# Mutational analysis of an antibody interface with acylphosphatase

The target is an acylphosphatase from Bacillota, a small enzyme that hydrolyses acyl phosphates. The site addressed by the antibody Fv spans a helix and neighbouring loops and strands.

Target sequence: MERRKYLFKGRVQGVGFRFRCFSIANELKLTGFVKNEYDGSVSMEVQGEGMIIERMIEKLYQQPFIEIEQIHYHLLNIKENEKSFEIRY

Starting design: VH: QVQLQESGPGLVKPSQTLSLTCSFSGFSLSTSGNGVGWIRQPSGKGLEWLAHIASDDYKYYNPSLKSRLTISKDTSKNQVSLKITSVTAADTAVYFCAHMDGDEIIFDYWGQGTLVTVSS VL: DIQMTQSTSSLSASVGDRVTITCRASQSILSMLNWYQQKPGKAVKLLIYYASILQSGVPSRFSGSGSGTDYTLTISSLQQEDFATYFCQQTYGESLTFGQGTKLEIK

A model of the two together, with the target as the first chain:
């Protein structure tokens, strides 16, 4: 169980990225949130088993219209009692 | 206030290139997140997405038709154009243009459509 | 390509009826599904996106539900203005395919 903060750069806004994150994370039973940033990037906090988080990232690379050019993450402290993955605005 | 209007030739002969223009108002393709798409409907049949273009000029095509389609925009004229090469009777349809919200991938405002008939 | 099937091509109902229109995808589409309404001589209207989110200005008698491959549009109490053709559309794949439509007619 770990929590990661991702930053995605590339063609990641205006391509349905946040809804795909939401759908994939909930299918995989991951928790957290995803948000568009003002500079055209997308940030995501995601919590679950590390192997399952990596599976989410693999699925995101396979989504149409999306082009992830740069991806960075660092670990965060676990957030207790988080029950869902959400889109933040 | 978002409005879109299609214009086209009405009648096109087989093997020719079909050219369509979408003129719009109430939004700008210079604004991020806006797009314009083309959808067609043969008489008595369903809807088929053809292509859409984003504000940054990035273009998306229906893979089954990609080799025949060209979409382009003229941001200063508030126009988007679609060309379909080598038309056949199967290309006879009502052609719609629509505003696209790229974040949700929705076509939230549509034109009334223009009929194009492919006939010898 | 992801095929979208609306198994009922036409459906008869009366004002006040509860109506359900179904849409099936050939594979899971993760709720990335829109519903549209088409009337002759009128612009096509978006009703619902992401399977269940009601577009602004759409009456609350419209609702959407479903997940995976099976999705429904429900009209809780049919009004005269709701007689139209309804299309689903998937946005998960590359081709943004529509169902073939369900025509809702006066009984």
């Amino acid at each position: 169980m770990e929590r990661r903060k991702y930053l995605f750069k590339g063609r990641v806004q205006g391509v349905g990225f946040r809804f795909r994150c939401f759908s994939i994370a909930n299918e995989l039973k991951l928790t957290g949130f995803v948000k568009n940033e003002y500079d055209g990037s997308v940030s995501m906090e995601v919590q679950g088993e590390g192997m399952i988080i990596e599976r989410m990232i693999e699925k995101l690379y396979q989504q149409p219209f999306i082009e992830i050019e740069q991806i960075h993450y660092h670990l965060l402290n676990i957030k207790e009692n988080e029950k869902s993955f959400e889109i933040r605005y | 206030q978002v409005q879109l209007q299609e214009s086209g030739p009405g009648l096109v002969k087989p093997s020719q290139t079909l050219s369509l223009t979408c003129s719009f108002s109430g939004f700008s393709l210079s604004t991020s997140g806006n797009g314009v798409g083309w959808i067609r409907q043969p008489s008595g049949k369903g809807l088929e997405w053809l292509a859409h273009i984003a504000s940054d000029d990035y273009k998306y095509y229906n893979p089954s038709l990609k080799s025949r389609l060209t979409i382009s925009k003229d941001t200063s004229k508030n126009q988007v154009s679609l060309k379909i090469t080598s038309v056949t009777a199967a290309d006879t349809a009502v052609y719609f243009c629509a505003h696209m919200d790229g974040d949700e991938i929705i076509f939230d405002y549509w034109g009334q459509g223009t009929l194009v008939t492919v006939s010898s | 390509d992801i095929q979208m099937t609306q198994s009922t091509s036409s459906l008869s109902a009366s004002v006040g009826d509860r109506v359900t229109i179904t849409c099936r995808a050939s594979q899971s589409i993760l709720s990335m599904l829109n519903w549209y309404q088409q009337k002759p001589g009128k612009a096509v209207k978006l009703l619902i996106y992401y399977a269940s989110i009601l577009q602004s200005g759409v009456p609350s008698r419209f609702s959407g539900s479903g997940s995976g491959t099976d999705y429904t549009l429900t009209i809780s109490s049919l009004q005269q203005e709701d007689f139209a053709t309804y299309f689903c559309q998937q946005t998960y794949g590359e081709s943004l395919t529509f169902g073939q439509g369900t025509k809702l007619e006066i009984k």

Numbering is sequential along each chain and follows no antibody scheme. On the target, the helix presents Arg18, Phe19, Arg20, Phe22 and Ser23; the loops present Gln13 to Gly16, Pro64 and Phe65; and the strands present Arg11, Asn36 and Glu67. All structures and outcomes here come from computation rather than measurement.

## 1. Light-chain G93T/L96I

In the starting CDR-L3, Gly93 grazes target Pro64 and Phe65, and Leu96 rests against Phe65. The design ranks better, and both mutations are carried forward. Light-chain Thr93 and Tyr92 now lie against Pro64, whereas Ile96 makes no lasting contact. Better coverage of the proline may outweigh hydrogen bonds lost elsewhere, although neither mutation is tested alone.

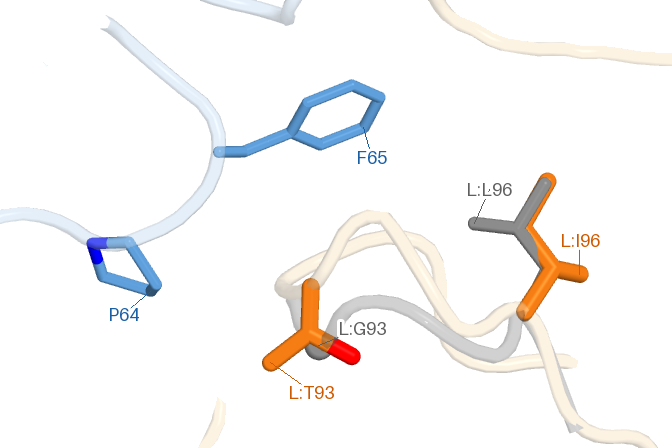
Light-chain G93T/L96I near target Pro64 and Phe65, with the earlier binder superposed on the new model; old side chains are gray, new ones orange and target residues blue. Here and below, any dashes link polar atoms that lie close in one sampled model; the description keeps to bonds found in a majority of the models.

## 2. Heavy-chain D103E and light-chain M32F

Heavy-chain Asp103, in CDR-H3, forms a salt bridge with target Arg18 and a hydrogen bond with Asn36. Light-chain Met32, in CDR-L1, contacts target Phe19 and Arg20. The pair ranks worse and is dropped. Glu103 adds contact with target Gly14 and Phe32 with Ser23, but CDR-L3 loses packing at Pro64, a possible cost of accommodating larger side chains.

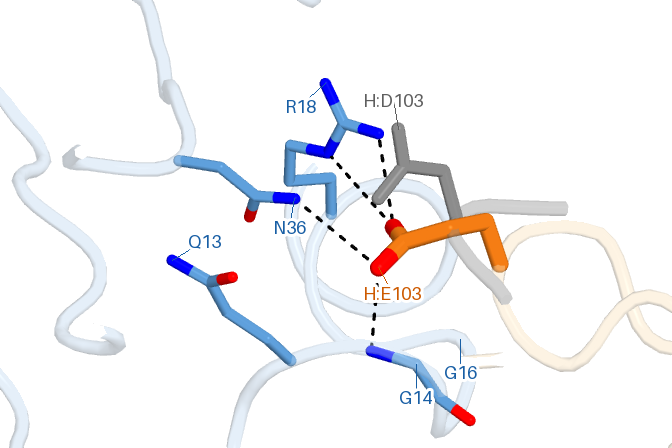
Heavy-chain D103E beside target Gly14, Arg18 and Asn36.

## 3. Heavy-chain S32I and light-chain M32F/I96F

Heavy-chain Ser32, in CDR-H1, only brushes target Gln13; light-chain Met32 lies on Phe19 and Arg20, and Ile96 has no steady partner. The ranking is about unchanged, so design 1 stays. Ile32 meets target Gln13, Phe32 reaches Ser23 and Phe96 meets Phe65. Losses elsewhere, including the hydrogen bond to Asn36, may offset this added packing.

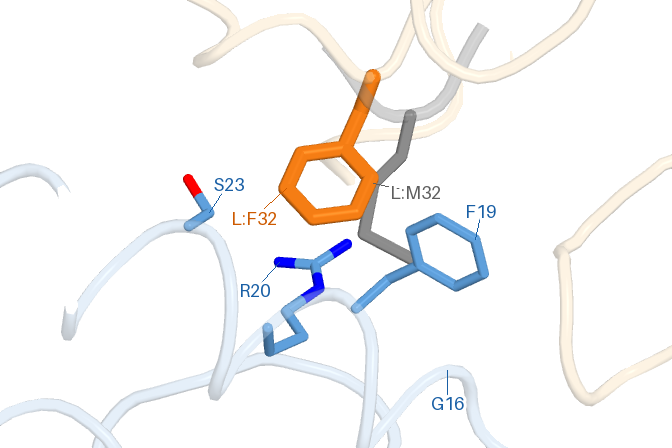
Light-chain M32F with target Phe19, Arg20 and Ser23.

## 4. Heavy-chain A54D and light-chain M32F

Heavy-chain Ala54, in CDR-H2, makes no persistent contact, while light-chain Met32 touches target Phe19 and Arg20. This design ranks worse than design 1. Phe32 again reaches Ser23, and Asp54 forms a salt bridge with target Arg11, but heavy-chain Asp56 loses its own. The neighbouring carboxylates probably compete for the arginine.

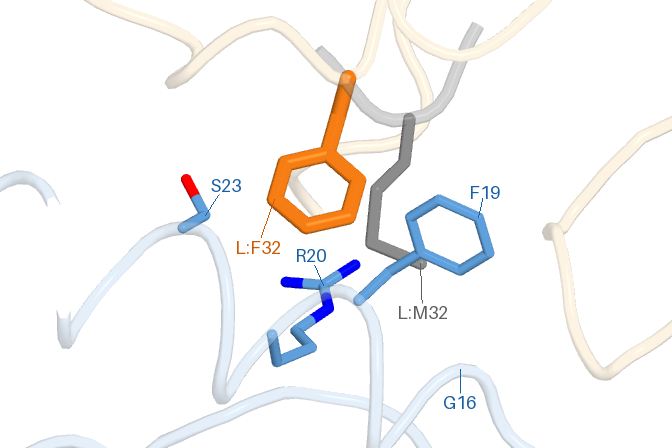
Light-chain M32F alongside target Gly16, Phe19, Arg20 and Ser23.

## 5. Heavy-chain D103E/D108N and light-chain M32F

Heavy-chain Asp103 engages target Arg18 and Asn36, Asp108 has no stable target contact, and light-chain Met32 touches Phe19 and Arg20. The combination ranks worse and is set aside. Glu103 keeps the salt bridge and gains Gly14 but misses Asn36; Phe32 adds Ser23, and Asn108 stays uninvolved. Removing the charge at position 108 apparently cannot rescue the pair from design 2.

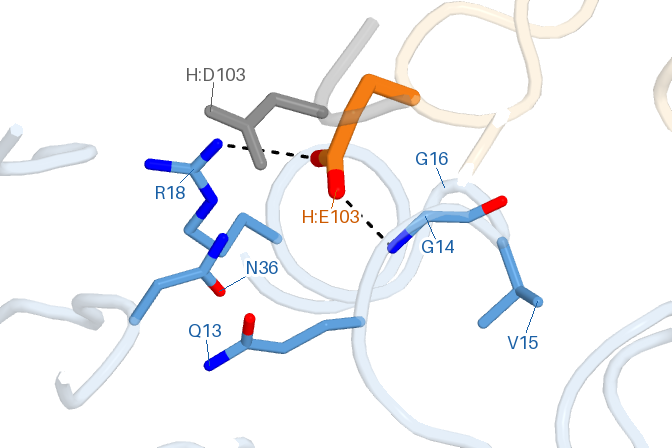
Heavy-chain D103E among target Gln13 to Gly16, Arg18 and Asn36.

## 6. Light-chain T93G/E94S

Light-chain Thr93 sits against target Pro64, and Glu94 against Phe65. With both shortened, the design ranks far worse than design 1. Gly93 and Ser94 merely skim these residues, and light-chain Tyr92 also leaves Pro64. This suggests that CDR-L3 needs enough side-chain bulk to cover the hydrophobic loop.

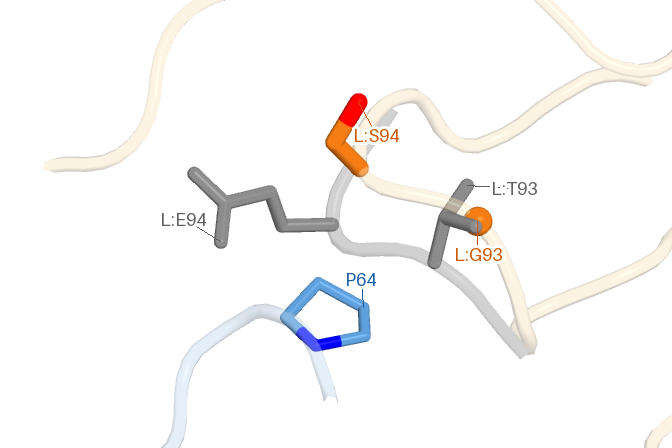
Light-chain T93G/E94S near target Pro64, with the earlier binder superposed on the new model.

## 7. Heavy-chain S32I and light-chain L30S/M32F

Heavy-chain Ser32 grazes target Gln13; light-chain Leu30 contacts Arg20 and Ser23, and Met32 contacts Phe19 and Arg20. The result ranks better and becomes the best design so far. Ile32 rests on Gln13, and Phe32 spans Phe19, Arg20 and Ser23, while Ser30 largely withdraws. Heavy-chain Gly102 regains backbone hydrogen bonds to target Val15 and Gly16.

Design 3 shares S32I and M32F, so the difference lies in adding L30S, omitting I96F, or both. A smaller neighbour may give the phenylalanine room on the helix.

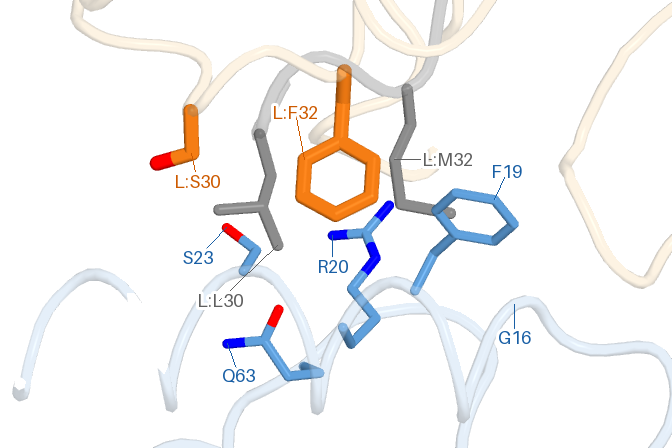
Light-chain L30S/M32F with target Phe19, Arg20, Ser23 and Gln63.

## 8. Heavy-chain I32E/Y60V and light-chain T93I

Heavy-chain Ile32 contacts target Gln13, and Tyr60, in CDR-H2, hydrogen-bonds to Arg11 while leaning on Phe65. Light-chain Thr93 now only skirts Pro64 and Phe65. Against design 7, this design ranks far worse. Val60 loses the tyrosine's contacts, Glu32 scarcely reaches Gln13, and Ile93 remains marginal. Loss of the tyrosine is a plausible cause, though not an isolated one.

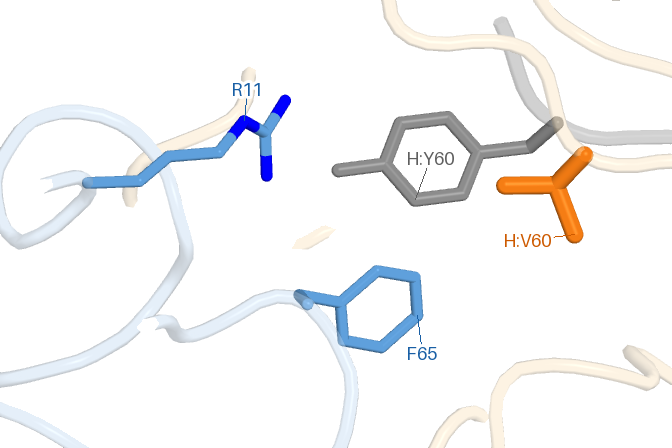
Heavy-chain Y60V with target Arg11 and Phe65.

## 9. Heavy-chain G33R and light-chain Y50I

Heavy-chain Gly33 lies just within reach of target Gly14, and light-chain Tyr50, in CDR-L2, rests on Phe19 and Phe22. The design ranks far worse and is discarded. No reliable binding arrangement is predicted, so contacts cannot explain the result. Crowding by arginine and loss of aromatic packing are both possible.

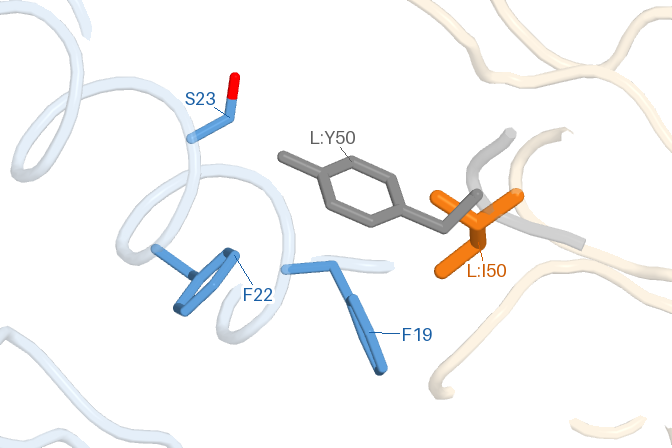
Light-chain Y50I with target Phe19, Phe22 and Ser23.

## 10. Heavy-chain Y58F/I105F

Heavy-chain Tyr58, in CDR-H2, lies along target Arg11, while Ile105, in CDR-H3, covers Val15 and Gly16. The double mutant ranks worse than design 7. Phe58 preserves the Arg11 contact, and Phe105 keeps Val15 but trades Gly16 for Phe65. A rigid ring may fit this loop less well than isoleucine does.

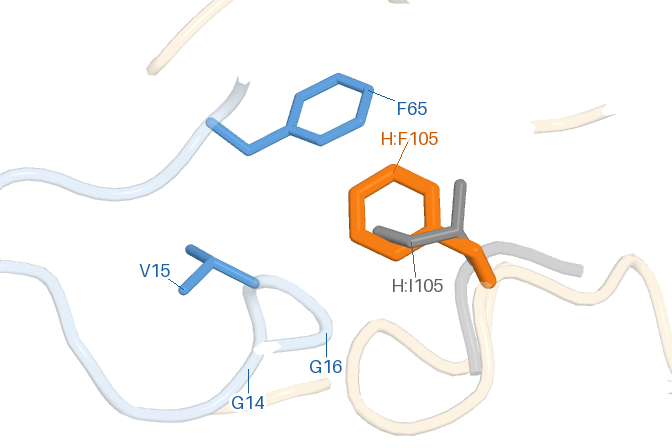
Heavy-chain I105F near target Val15, Gly16 and Phe65.

## 11. Heavy-chain D103Q and light-chain E94V

Heavy-chain Asp103 pairs with target Arg18. Light-chain Glu94 contacts Pro64 and Phe65 and hydrogen-bonds to the Phe65 backbone. Replacing both acids gives a design that ranks far worse and is not kept. Gln103 offers Arg18 only a neutral hydrogen bond, and Val94 retains the packing without the backbone bond. Either carboxylate, or both, probably matters.

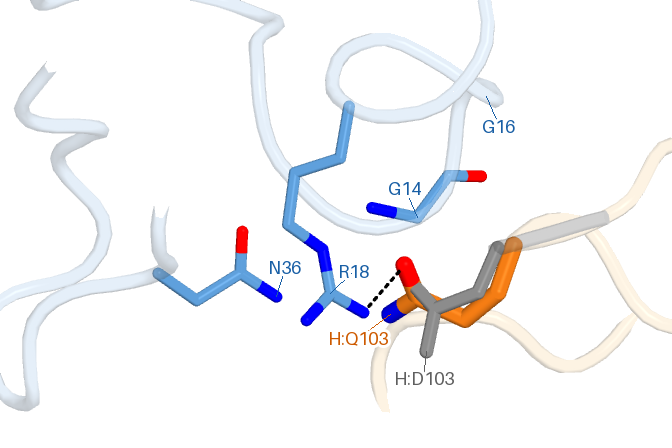
Heavy-chain D103Q beside target Gly14, Arg18 and Asn36.

## 12. Heavy-chain I32L/Y60F

Heavy-chain Ile32 touches target Gln13, and Tyr60 engages Arg11 and Phe65. The design ranks far worse, leaving design 7 in place. Leu32 still meets Gln13 and Phe60 still meets Phe65, but the hydrogen bond to Arg11 disappears. Together with design 8, this points to the tyrosine hydroxyl, although both designs also replace Ile32.

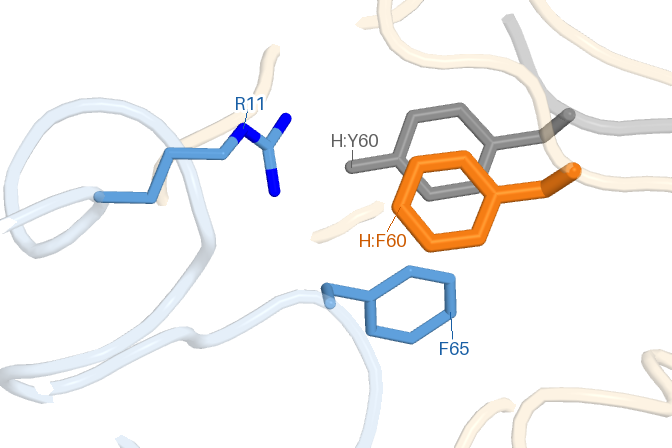
Heavy-chain Y60F with target Arg11 and Phe65.

## 13. Heavy-chain I32N/G102L/I105L

Heavy-chain Ile32 contacts target Gln13, while Gly102 bonds backbone to backbone with Val15 and Gly16, which Ile105 also covers. The triple mutant ranks far worse than design 7. Asn32 leaves Gln13; Leu102 touches Gly14 but loses the Val15 bond; and Leu105 exchanges Val15 for Phe65. A side chain at position 102 may hinder the close approach of the backbones.

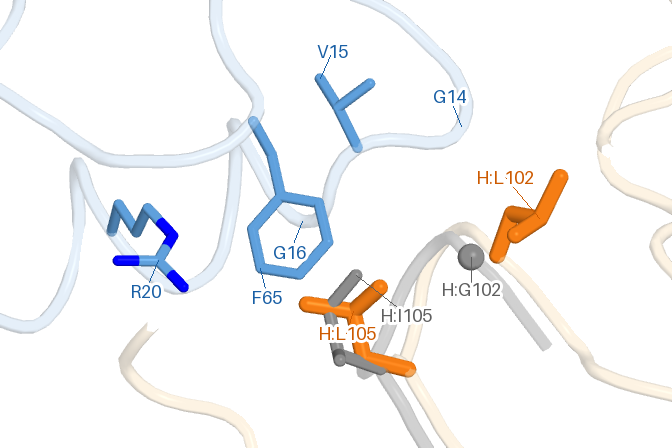
Heavy-chain G102L/I105L with target Gly14 to Gly16, Arg20 and Phe65.

## 14. Heavy-chain Y58K/D103E

Heavy-chain Tyr58 rests against target Arg11, and Asp103 pairs with Arg18. This design ranks better and replaces design 7. Lys58 still lies along Arg11 and adds a salt bridge to target Glu67. Glu103 keeps Arg18 while hydrogen-bonding to Asn36 and the Gly14 backbone, although light-chain Glu94 loses its bond to the Phe65 backbone.

Because D103E also appears in designs 2 and 5, which rank worse, the gain may come from the lysine or depend on the changed background.

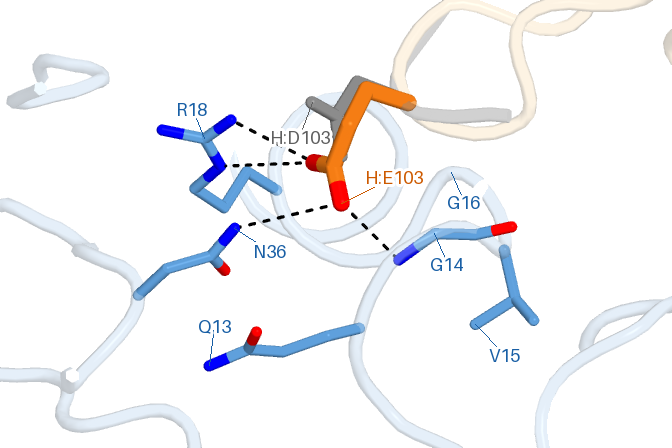
Heavy-chain D103E with target Gly14, Arg18 and Asn36.

## 15. Heavy-chain I105R and light-chain Y92L/E94M

Heavy-chain Ile105 contacts target Val15, Gly16 and Phe65. Light-chain Tyr92 hydrogen-bonds through its backbone to Arg20, and Glu94 covers Pro64 and Phe65. The mutant ranks far worse and is dropped. Its placement on the target is too uncertain to assign contacts. A charge in the nonpolar surroundings of position 105 is one plausible cause.

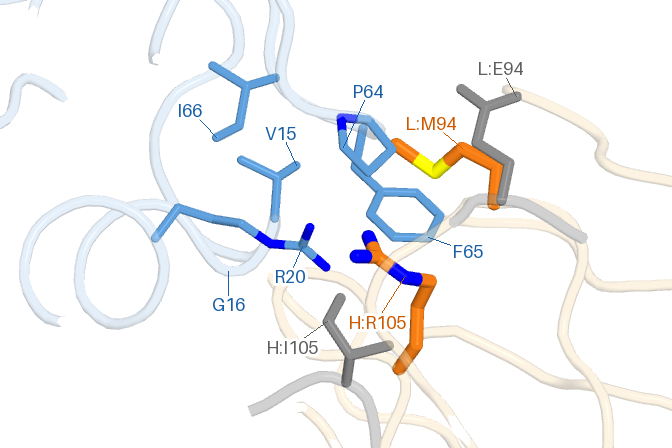
Heavy-chain I105R and light-chain E94M superposed on the earlier design's model, near target Val15, Gly16, Pro64 and Phe65.

## The final design and what the target favors

Design 14 is the best overall, ranking far better than the start, with a confidently predicted interface. It carries heavy-chain S32I/Y58K/D103E and light-chain L30S/M32F/G93T/L96I.

Final design: VH: QVQLQESGPGLVKPSQTLSLTCSFSGFSLSTIGNGVGWIRQPSGKGLEWLAHIASDDKKYYNPSLKSRLTISKDTSKNQVSLKITSVTAADTAVYFCAHMDGEEIIFDYWGQGTLVTVSS VL: DIQMTQSTSSLSASVGDRVTITCRASQSISSFLNWYQQKPGKAVKLLIYYASILQSGVPSRFSGSGSGTDYTLTISSLQQEDFATYFCQQTYTESITFGQGTKLEIK

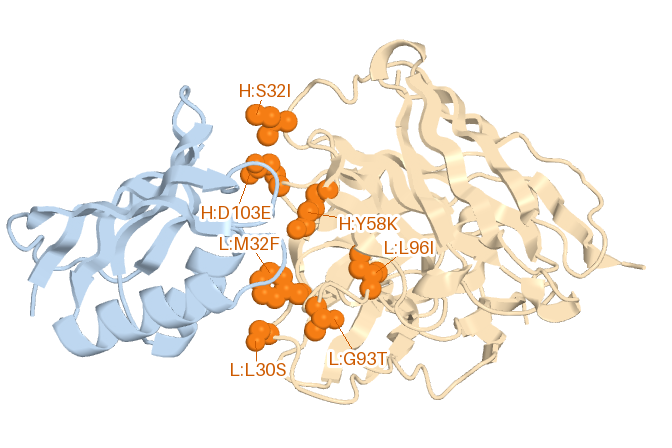
The final complex, with the target pale blue, the binder pale orange and side chains that differ from the start as orange spheres.

Since mutations always come in groups, preferences at single positions remain inferences. On the heavy chain, the predictions favor complementary polar groups: Asp56 and the Tyr60 hydroxyl for target Arg11, Lys58 for Glu67, and an acid at position 103 for Arg18. Along the target loop from Gln13 to Gly16, they favor glycine at heavy-chain position 102 for backbone pairing and isoleucines at 32 and 105 for packing.

On the light chain, they favor aromatic Phe32 and Tyr50 against the helix around target Phe19, with a small residue at position 30. The backbones of light-chain Thr91 and Tyr92 hold target Arg20, while Glu94, beside Thr93, covers Pro64 and Phe65.

The predictions disfavor designs that add a competing acid near target Arg11, remove the heavy-chain Tyr60 hydroxyl or the light-chain Tyr50 ring, neutralize heavy-chain position 103 or light-chain position 94, or put larger side chains at heavy-chain positions 33, 102 and 105.